Client: Which surface of the target, a phage portal protein from Paenibacillus, does this 86-residue minibinder cover?

The target sequence is: MNPALAILYMYPSADPTKDFMVQDDGDGKGPYIAAWNLDKPKPTEAELQAAWKAYQEAEANKPPELTELEQLQKENLLLKSQNNALSERADFIEDIIAEMAMRVYQ

The starting binder is: SKKSRLKLAYINVPKKGKKYTVLFVAKFKGKILPLTLEIDGNDVNVTVSKPKDDDDDYDDYEPVAEIEKVENGKIYINVYLEEKDN

Modelled complex:
């Protein structure tokens, strides 16, 4: 359990570099809130554990990001359009070459 | 602008023979980056680390911690994210 993440989940507008500090003294008692500068009640241990659990559930249920997929889809459509245009130009040139060859042979 | 100053953090000066850990979170590019500061009371040294098992957009950045000052029994620490060149 990371209390700093739990606090930020409870108070998303908090500044995690100014508004609180979580410290572990290495004495076996675990992390605790060493500084609290929010204009809100300091969370209890039970509230931190509940927020941590809610955070983990939100992360597990987070939908996949679609921005990279959407960009790749747009690039794919553009490349297909360019390929079709190049193919049409190639077909046109082939027709011209065939017509010119017919004129040379008669 | 390659460096983003994350924050000045402070704690009580650690006792000799003890190491202290500060758990904090940086907000960067709309994402949350958990960071760990370790403070060694023997040398008054500070290191910062990020989790390496995250597969995210932060691979181009390295966290760095520096002691700004020691004043009134407290250590004031700056944390930066430095962009890796090339």
């Amino acid at each position: 359990m990371n209390p700093a993440l739990a606090i930020l989940y409870m108070y998303p507008s908090a500044d995690p570099t100014k508004d609180f500090m979580v410290q572990d003294d290495g004495d076996g008692k675990g992390p605790y809130i060493a500084a609290w500068n929010l204009d809100k009640p300091k969370p209890t241990e039970a509230e931190l554990q509940a927020a941590w659990k809610a955070y983990q559930e939100a992360e597990a249920n987070k939908p996949p990001e679609l921005t990279e997929l959407e960009q790749l889809q747009k690039e794919n459509l553009l490349l297909k359009s360019q390929n079709n245009a190049l193919s049409e130009r190639a077909d046109f040139i082939e027709d011209i070459i065939a017509e010119m060859a017919m004129r040379v042979y008669q | 602008s390659k460096k983003s100053r994350l924050k000045l953090a402070y704690i009580n000066v650690p006792k000799k023979g003890k190491k202290y850990t500060v758990l904090f979170v940086a907000k960067f590019k709309g994402k949350i980056l958990p960071l760990t500061l370790e403070i060694d009371g023997n040398d008054v040294n500070v290191t910062v680390s990020k989790p390496k098992d995250d597969d995210d957009d932060y691979d181009d950045y390295e966290p760095v911690a520096e002691i700004e000052k020691v004043e009134n029994g407290k250590i004031y620490i700056n944390v930066y994210l430095e962009e890796k060149d090339n």

Consultant: It covers a strand, a neighbouring helix and nearby loops. The binder's second strand pairs with the target strand through backbone hydrogen bonds, from binder Thr21 and Leu23 to target Asp24 and Val22. Alongside, target Ala4, Leu5, Leu8 and Pro16 offer a hydrophobic patch. All structures and outcomes here are computed predictions, untested by experiment.

Client: What happens with p.Tyr20Arg/p.Val25Ile?

Consultant: Both sit on the binder's second strand, Tyr20 against target Gln23 and Asp25, and Val25 against the hydrophobic patch. Predicted affinity falls relative to the start. The mutant has no reliably modelled position on the target, and the effects of the two substitutions cannot be separated.

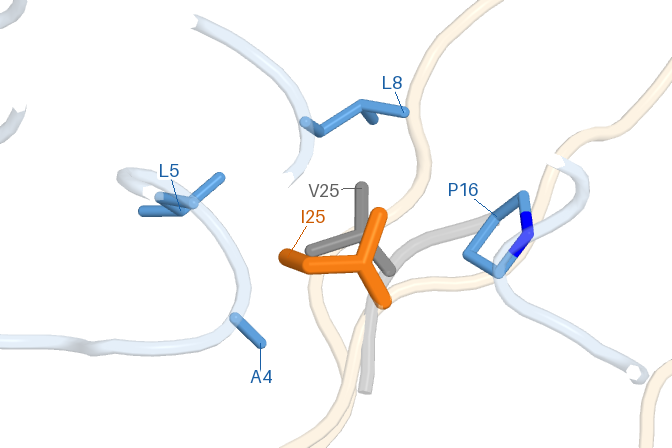
The p.Val25Ile site, with the old side chain in gray, the new one in orange, and target Ala4, Leu5, Leu8 and Pro16 in blue. Each close-up shows one of several predicted models, with close polar atoms joined by dashes; the description keeps to bonds found in a majority of the models.

Client: What about p.Val25Tyr alone?

Consultant: This replaces the valine touching target Ala4, Leu5, Leu8 and Pro16. The predicted loss is large, so the start remains the running best. No dependable complex emerges, perhaps because a tyrosine ring needs more room than the patch allows.

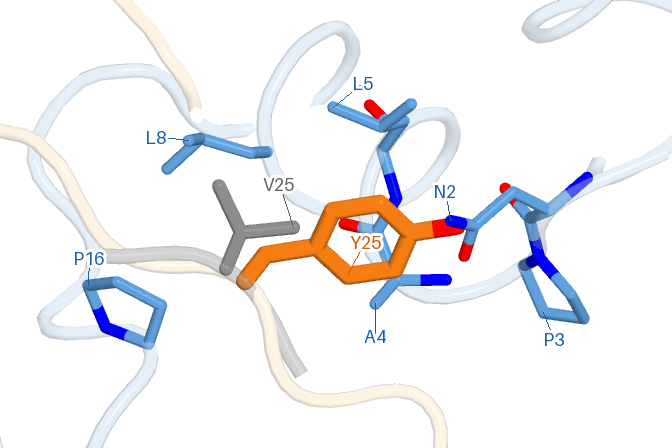
The p.Val25Tyr mutant laid onto the earlier pose, near target Ala4, Leu5, Leu8 and Pro16.

Client: And p.Tyr20Phe?

Consultant: It removes the hydroxyl from the ring lying against target Gln23 and Asp25. Predicted binding is greatly improved, and this becomes the running best. Binder Phe20 keeps only the Gln23 contact. Elsewhere, binder Val13 meets target Met21, binder Phe24 meets target Pro16, and binder Lys16 forms a salt bridge with target Asp25, while binder Ile32 leaves target Leu8. Losing the hydroxyl may free Asp25 to pair with the lysine.

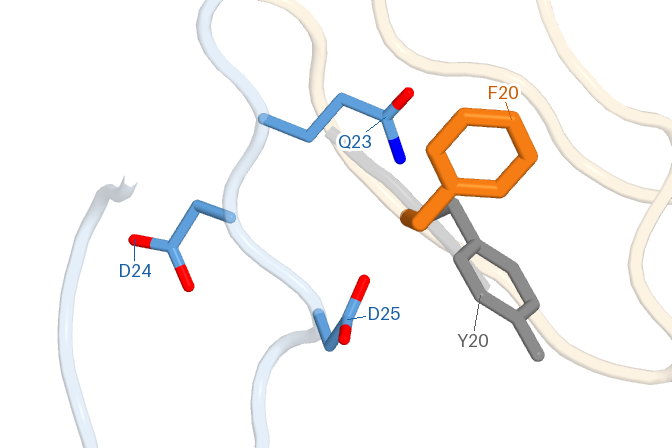
The p.Tyr20Phe substitution beside target Gln23, Asp24 and Asp25.

Client: With Phe20 carried forward, how does p.Lys19Met fare?

Consultant: Lys19, in a binder loop, only grazes target Asp25. Predicted affinity falls sharply, and the binder's placement becomes uncertain. So slight a contact does not explain this, though a positive charge near the acidic target Asp24 and Asp25 could help at a distance.

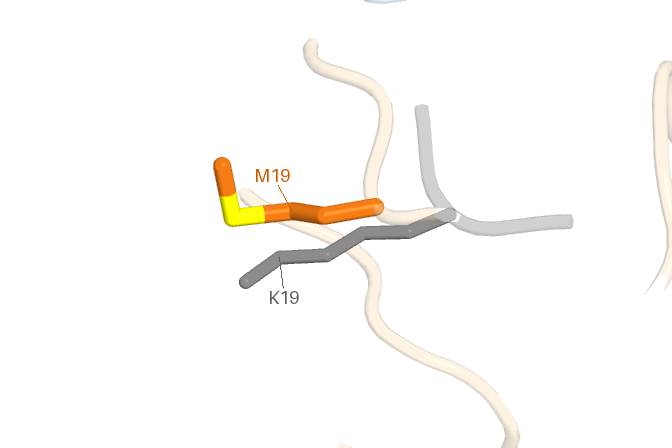
The p.Lys19Met site, with no target residue close enough to be drawn.

Client: What does p.Lys16His do?

Consultant: This loop lysine makes the salt bridge to target Asp25 and a hydrogen bond to target Tyr32. The substitution is predicted to be deleterious. Histidine merely brushes Asp25, and the binder shifts, its Val13 losing target Met21 as its Ile32 regains target Leu8. Shorter and mostly uncharged, histidine probably cannot reproduce lysine's pairing.

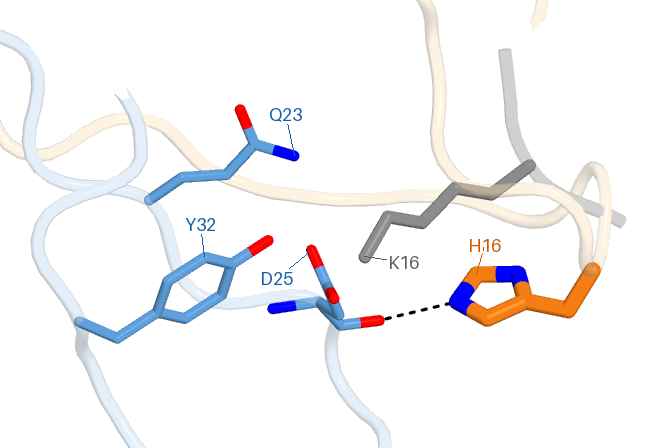
The p.Lys16His substitution with target Gln23, Asp25 and Tyr32.

Client: How about p.Leu23Lys/p.Ile32Lys?

Consultant: Besides its backbone bond, binder Leu23 rests against target Val22 and Pro31. Ile32, on the binder's third strand, scarcely reaches target Leu5. Predicted binding is much reduced, with no trustworthy arrangement of the chains. Putting charges against nonpolar surface is a plausible cost, but either lysine or both could be responsible.

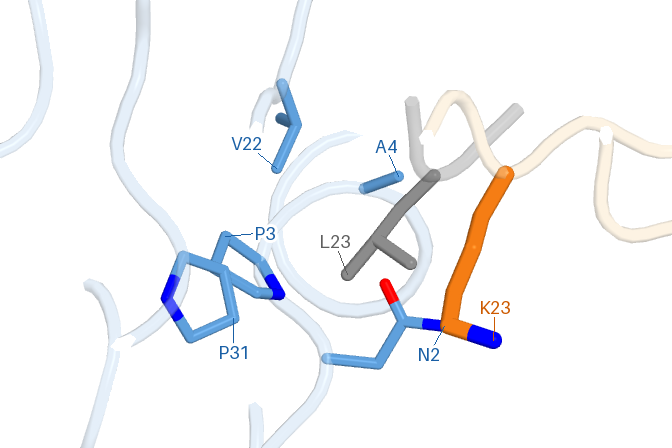
The p.Leu23Lys substitution overlaid on the earlier pose, near target Ala4, Val22 and Pro31.

Client: And p.Ala9Tyr/p.Pro34Lys?

Consultant: Ala9, on the binder's first strand, lightly touches target Thr17, while Pro34, on the third, sits against target Leu5. Together they give a large predicted loss. No convincing complex is modelled. Added bulk near Thr17 or charge near Leu5 might be to blame, but neither is tested alone.

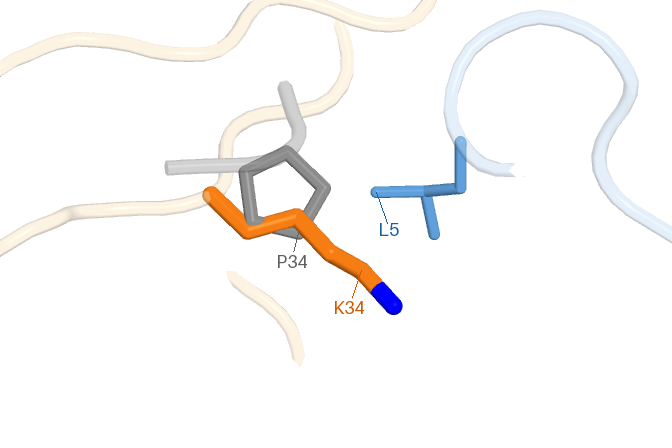
The p.Pro34Lys substitution overlaid on the earlier pose, beside target Leu5.

Client: What comes of p.Val48Tyr/p.Pro51Asp?

Consultant: Neither Val48, on the binder's fourth strand, nor Pro51, in a loop, has a consistent target contact. Predicted affinity rises, and both substitutions join the running best. Binder Asp51 hydrogen-bonds to target Asn2 and lies against target Leu5 and Trp52, while Tyr48 still makes no lasting contact. The wider interface suggests a contribution from Asp51, although no mutant isolates it. Binder Asp53 also now sits near the similarly charged target Glu59.

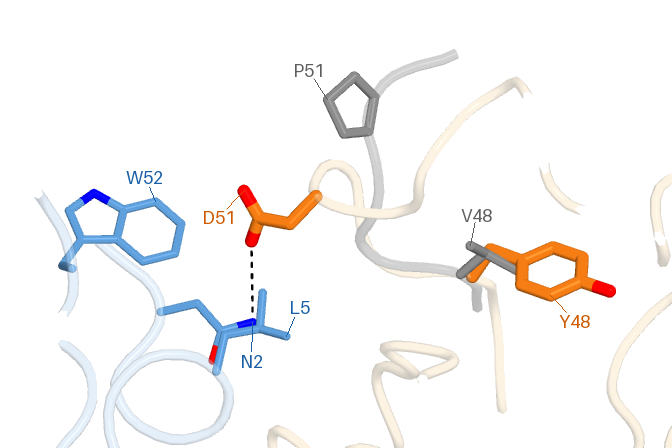
The p.Val48Tyr/p.Pro51Asp substitutions, with the old binder laid onto the new pose, near target Asn2, Leu5 and Trp52.

Client: How does p.Val25Tyr behave in this background?

Consultant: Binder Val25 here nestles against target Ala4, Leu5 and Leu8. The substitution is predicted to be strongly deleterious. Again the binder has no reliable placement, which suggests that the intervening changes make no room for a ring against this helix.

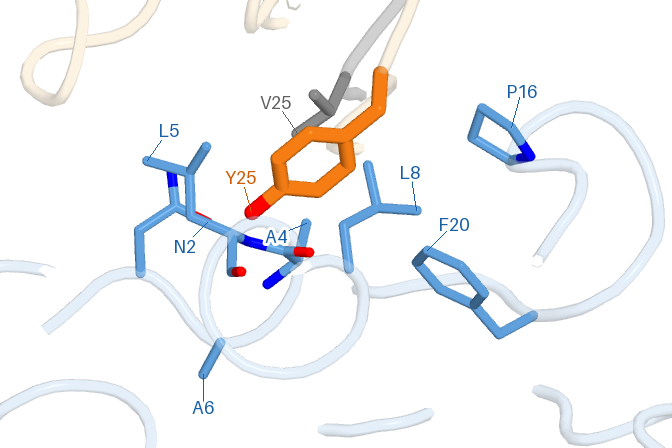
The p.Val25Tyr mutant laid onto the earlier pose, among target Ala4, Leu5, Leu8, Pro16 and Phe20.

Client: What about p.Leu23Ile?

Consultant: The leucine bonds to the backbone of target Val22 and contacts both Val22 and Pro31. Predicted binding is reduced. Isoleucine keeps those interactions, but its neighbours change: binder Phe24 loses target Pro16 and Thr17, and binder Val25 trades target Ala4 for Pro16. Branching closer to the backbone may alter how the strand sits.

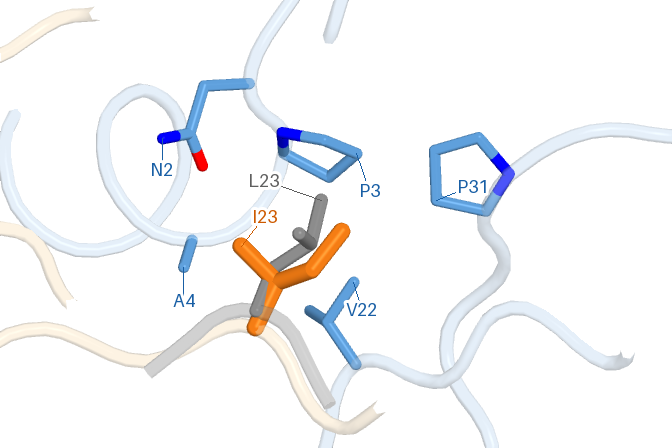
The p.Leu23Ile substitution near target Ala4, Val22 and Pro31.

Client: And p.Asp53Lys?

Consultant: Asp53, in a binder loop, lies near target Glu59 and forms a salt bridge with target Lys62. Reversing its charge brings a predicted gain, so Lys53 is carried forward. The lysine makes only glancing contact with Glu59. Relief of repulsion between two acids probably outweighs the lost salt bridge.

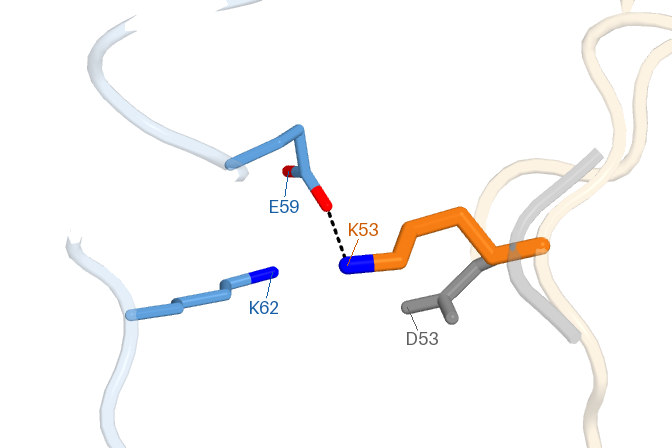
The p.Asp53Lys substitution with target Glu59 and Lys62.

Client: What does p.Phe24Ile do?

Consultant: Phe24, on the binder's second strand, covers target Pro16 and Thr17. Predicted affinity falls. Isoleucine has no persistent target contact, and although binder Val25 picks up target Pro16, binder Lys27 loses both that residue and its hydrogen bonds to the backbone of target Pro12 and Ala14. The ring's reach may help hold this target loop against the binder.

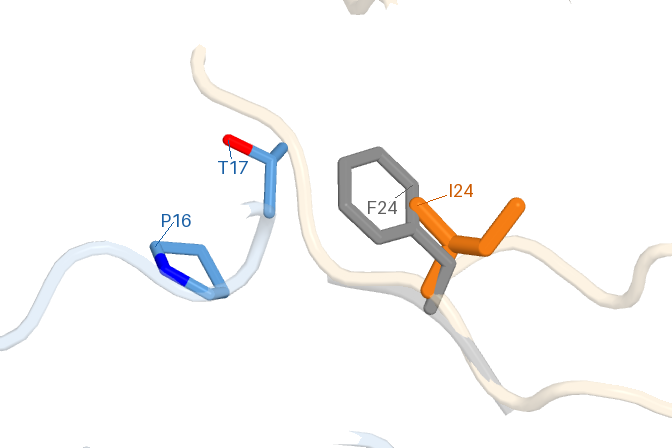
The p.Phe24Ile substitution beside target Pro16 and Thr17.

Client: How does p.Leu23Ala fare?

Consultant: It trims the side chain spanning target Val22 and Pro31 to a methyl group. A large predicted loss follows. Alanine retains Val22, including the backbone bond, but misses Pro31. Binder Ile11, Val13 and Lys16 lose target Thr17, Met21 and Asp25 respectively, though binder Phe20, Val25 and Ile32 gain contacts. Strand pairing alone seems insufficient to seat the binder as leucine does.

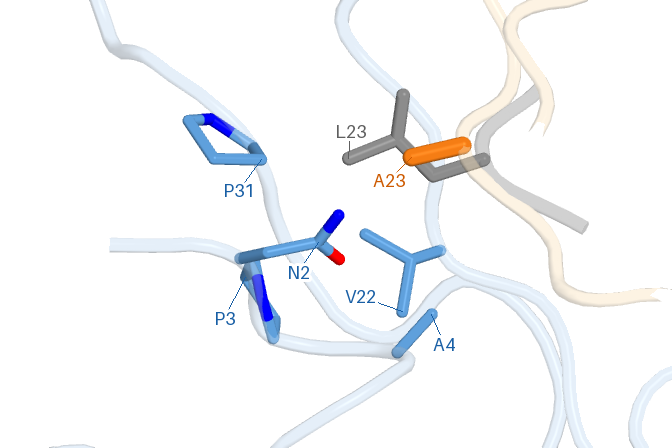
The p.Leu23Ala substitution near target Ala4, Val22 and Pro31.

Client: What about p.Leu23Phe/p.Lys27Ile?

Consultant: Binder Leu23 rests on target Val22 and Pro31. Further along the strand, Lys27 bonds to the backbone of target Pro12 and Ala14 and touches Pro16. Predicted affinity falls steeply. Phe23 keeps leucine's partners, while Ile27 touches target Pro16 and Ser81 but cannot make lysine's hydrogen bonds. The binder shifts, gaining some contacts but losing those of its Ile11, Val13 and Lys16. Both added bulk and missing bonds may matter.

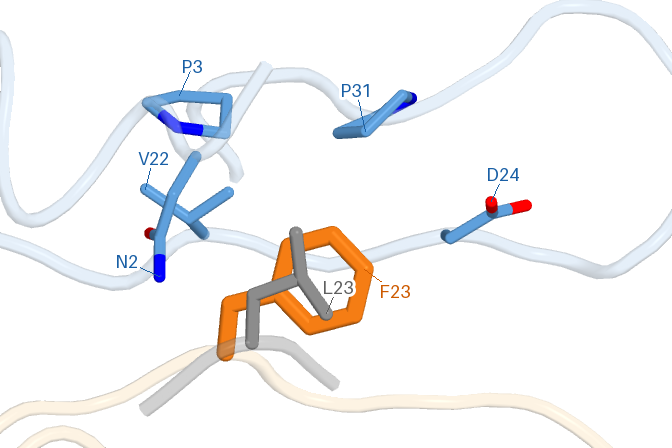
The p.Leu23Phe substitution, with the old binder laid onto the new pose, near target Val22, Asp24 and Pro31.

Client: And p.Leu23Asn?

Consultant: This puts a polar group of roughly leucine's size where leucine meets target Val22 and Pro31. It is predicted to be highly deleterious. No credible complex results, possibly because these nonpolar side chains offer an amide no hydrogen bonds in exchange for the water it sheds.

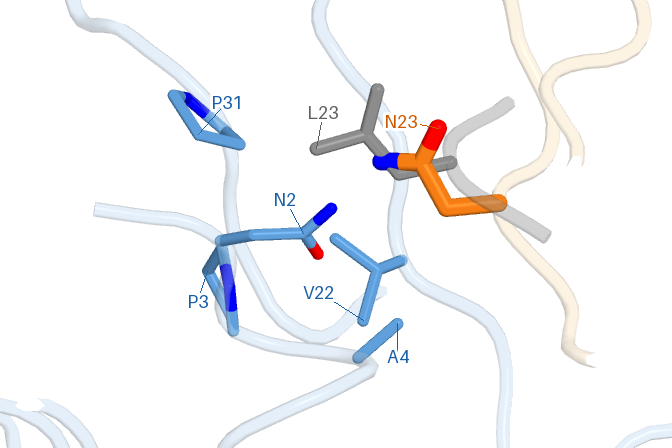
The p.Leu23Asn mutant laid onto the earlier pose, near target Ala4, Val22 and Pro31.

Client: What happens with p.Leu23Tyr?

Consultant: Here a ring replaces the leucine against target Val22 and Pro31, with no accompanying substitution. Predicted binding is greatly reduced. Tyrosine keeps the local contacts, but the binder moves. Its Asn12 bonds to target Gln23 and its Pro14 and Phe20 meet target Asp25, while its Ile11, Val13 and Lys16 lose their partners. The resemblance to the Phe23 mutant suggests that a ring fits only by displacing the binder.

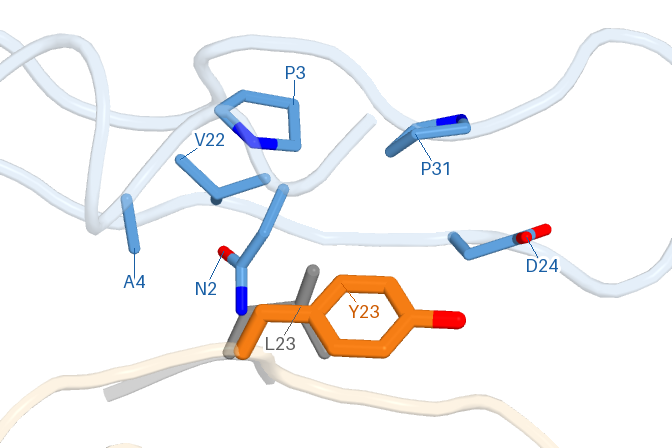
The p.Leu23Tyr substitution with target Val22, Asp24 and Pro31.

Client: How about p.Val25Phe?

Consultant: The valine faces target Ala4, Leu5 and Leu8. The predicted loss is large, and the binder cannot be placed with confidence. Since phenylalanine behaves like tyrosine here, bulk is a likelier cause than the hydroxyl.

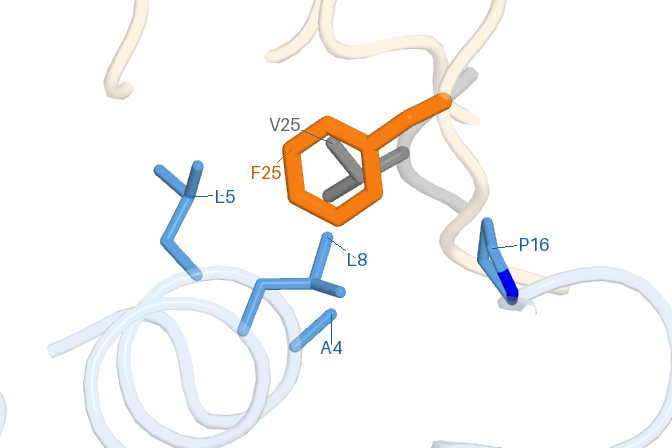
The p.Val25Phe mutant laid onto the earlier pose, beside target Ala4, Leu5, Leu8 and Pro16.

Client: Which design is best overall?

Consultant: The one carrying p.Tyr20Phe/p.Val48Tyr/p.Pro51Asp/p.Asp53Lys, which has a confidently modelled interface and a large predicted gain over the start.

Its sequence is: SKKSRLKLAYINVPKKGKKFTVLFVAKFKGKILPLTLEIDGNDVNVTYSKDKKDDDDYDDYEPVAEIEKVENGKIYINVYLEEKDN

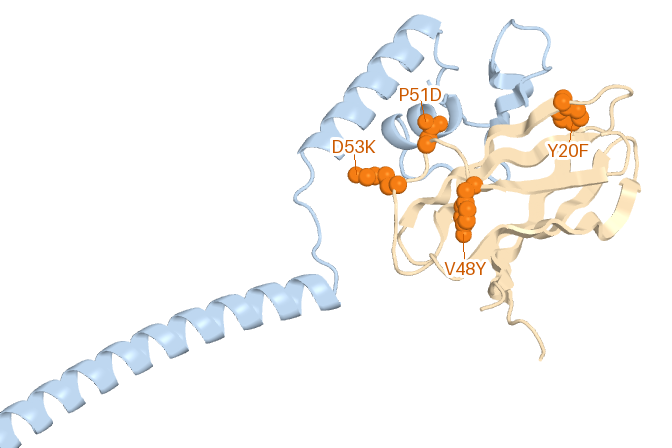
The whole final complex, with the target in pale blue, the binder in pale orange, and side chains that differ from the start as orange spheres.

Client: What does this target want from a binder?

Consultant: The predictions favor a strand paired with target Val22 and Asp24, bearing closely fitted hydrophobic side chains. On the binder, that means phenylalanine at 20 against target Gln23, leucine at 23 against target Val22 and Pro31, phenylalanine at 24 over target Pro16 and Thr17, and a compact valine at 25 against the target helix. Binder Ile11, Val13, Pro14 and Pro34 add nonpolar contacts around them.

At the edges, they favor binder Lys16 paired with target Asp25, binder Lys19 nearby, and binder Lys27 bonding to the target loop's backbone. Binder Asp51, introduced together with Tyr48, reaches target Asn2, and lysine is preferred to aspartate at binder position 53, near target Glu59. They argue against rings at binder positions 23 and 25, a small, polar or differently branched residue at 23, and removing the positive charges near target Asp25.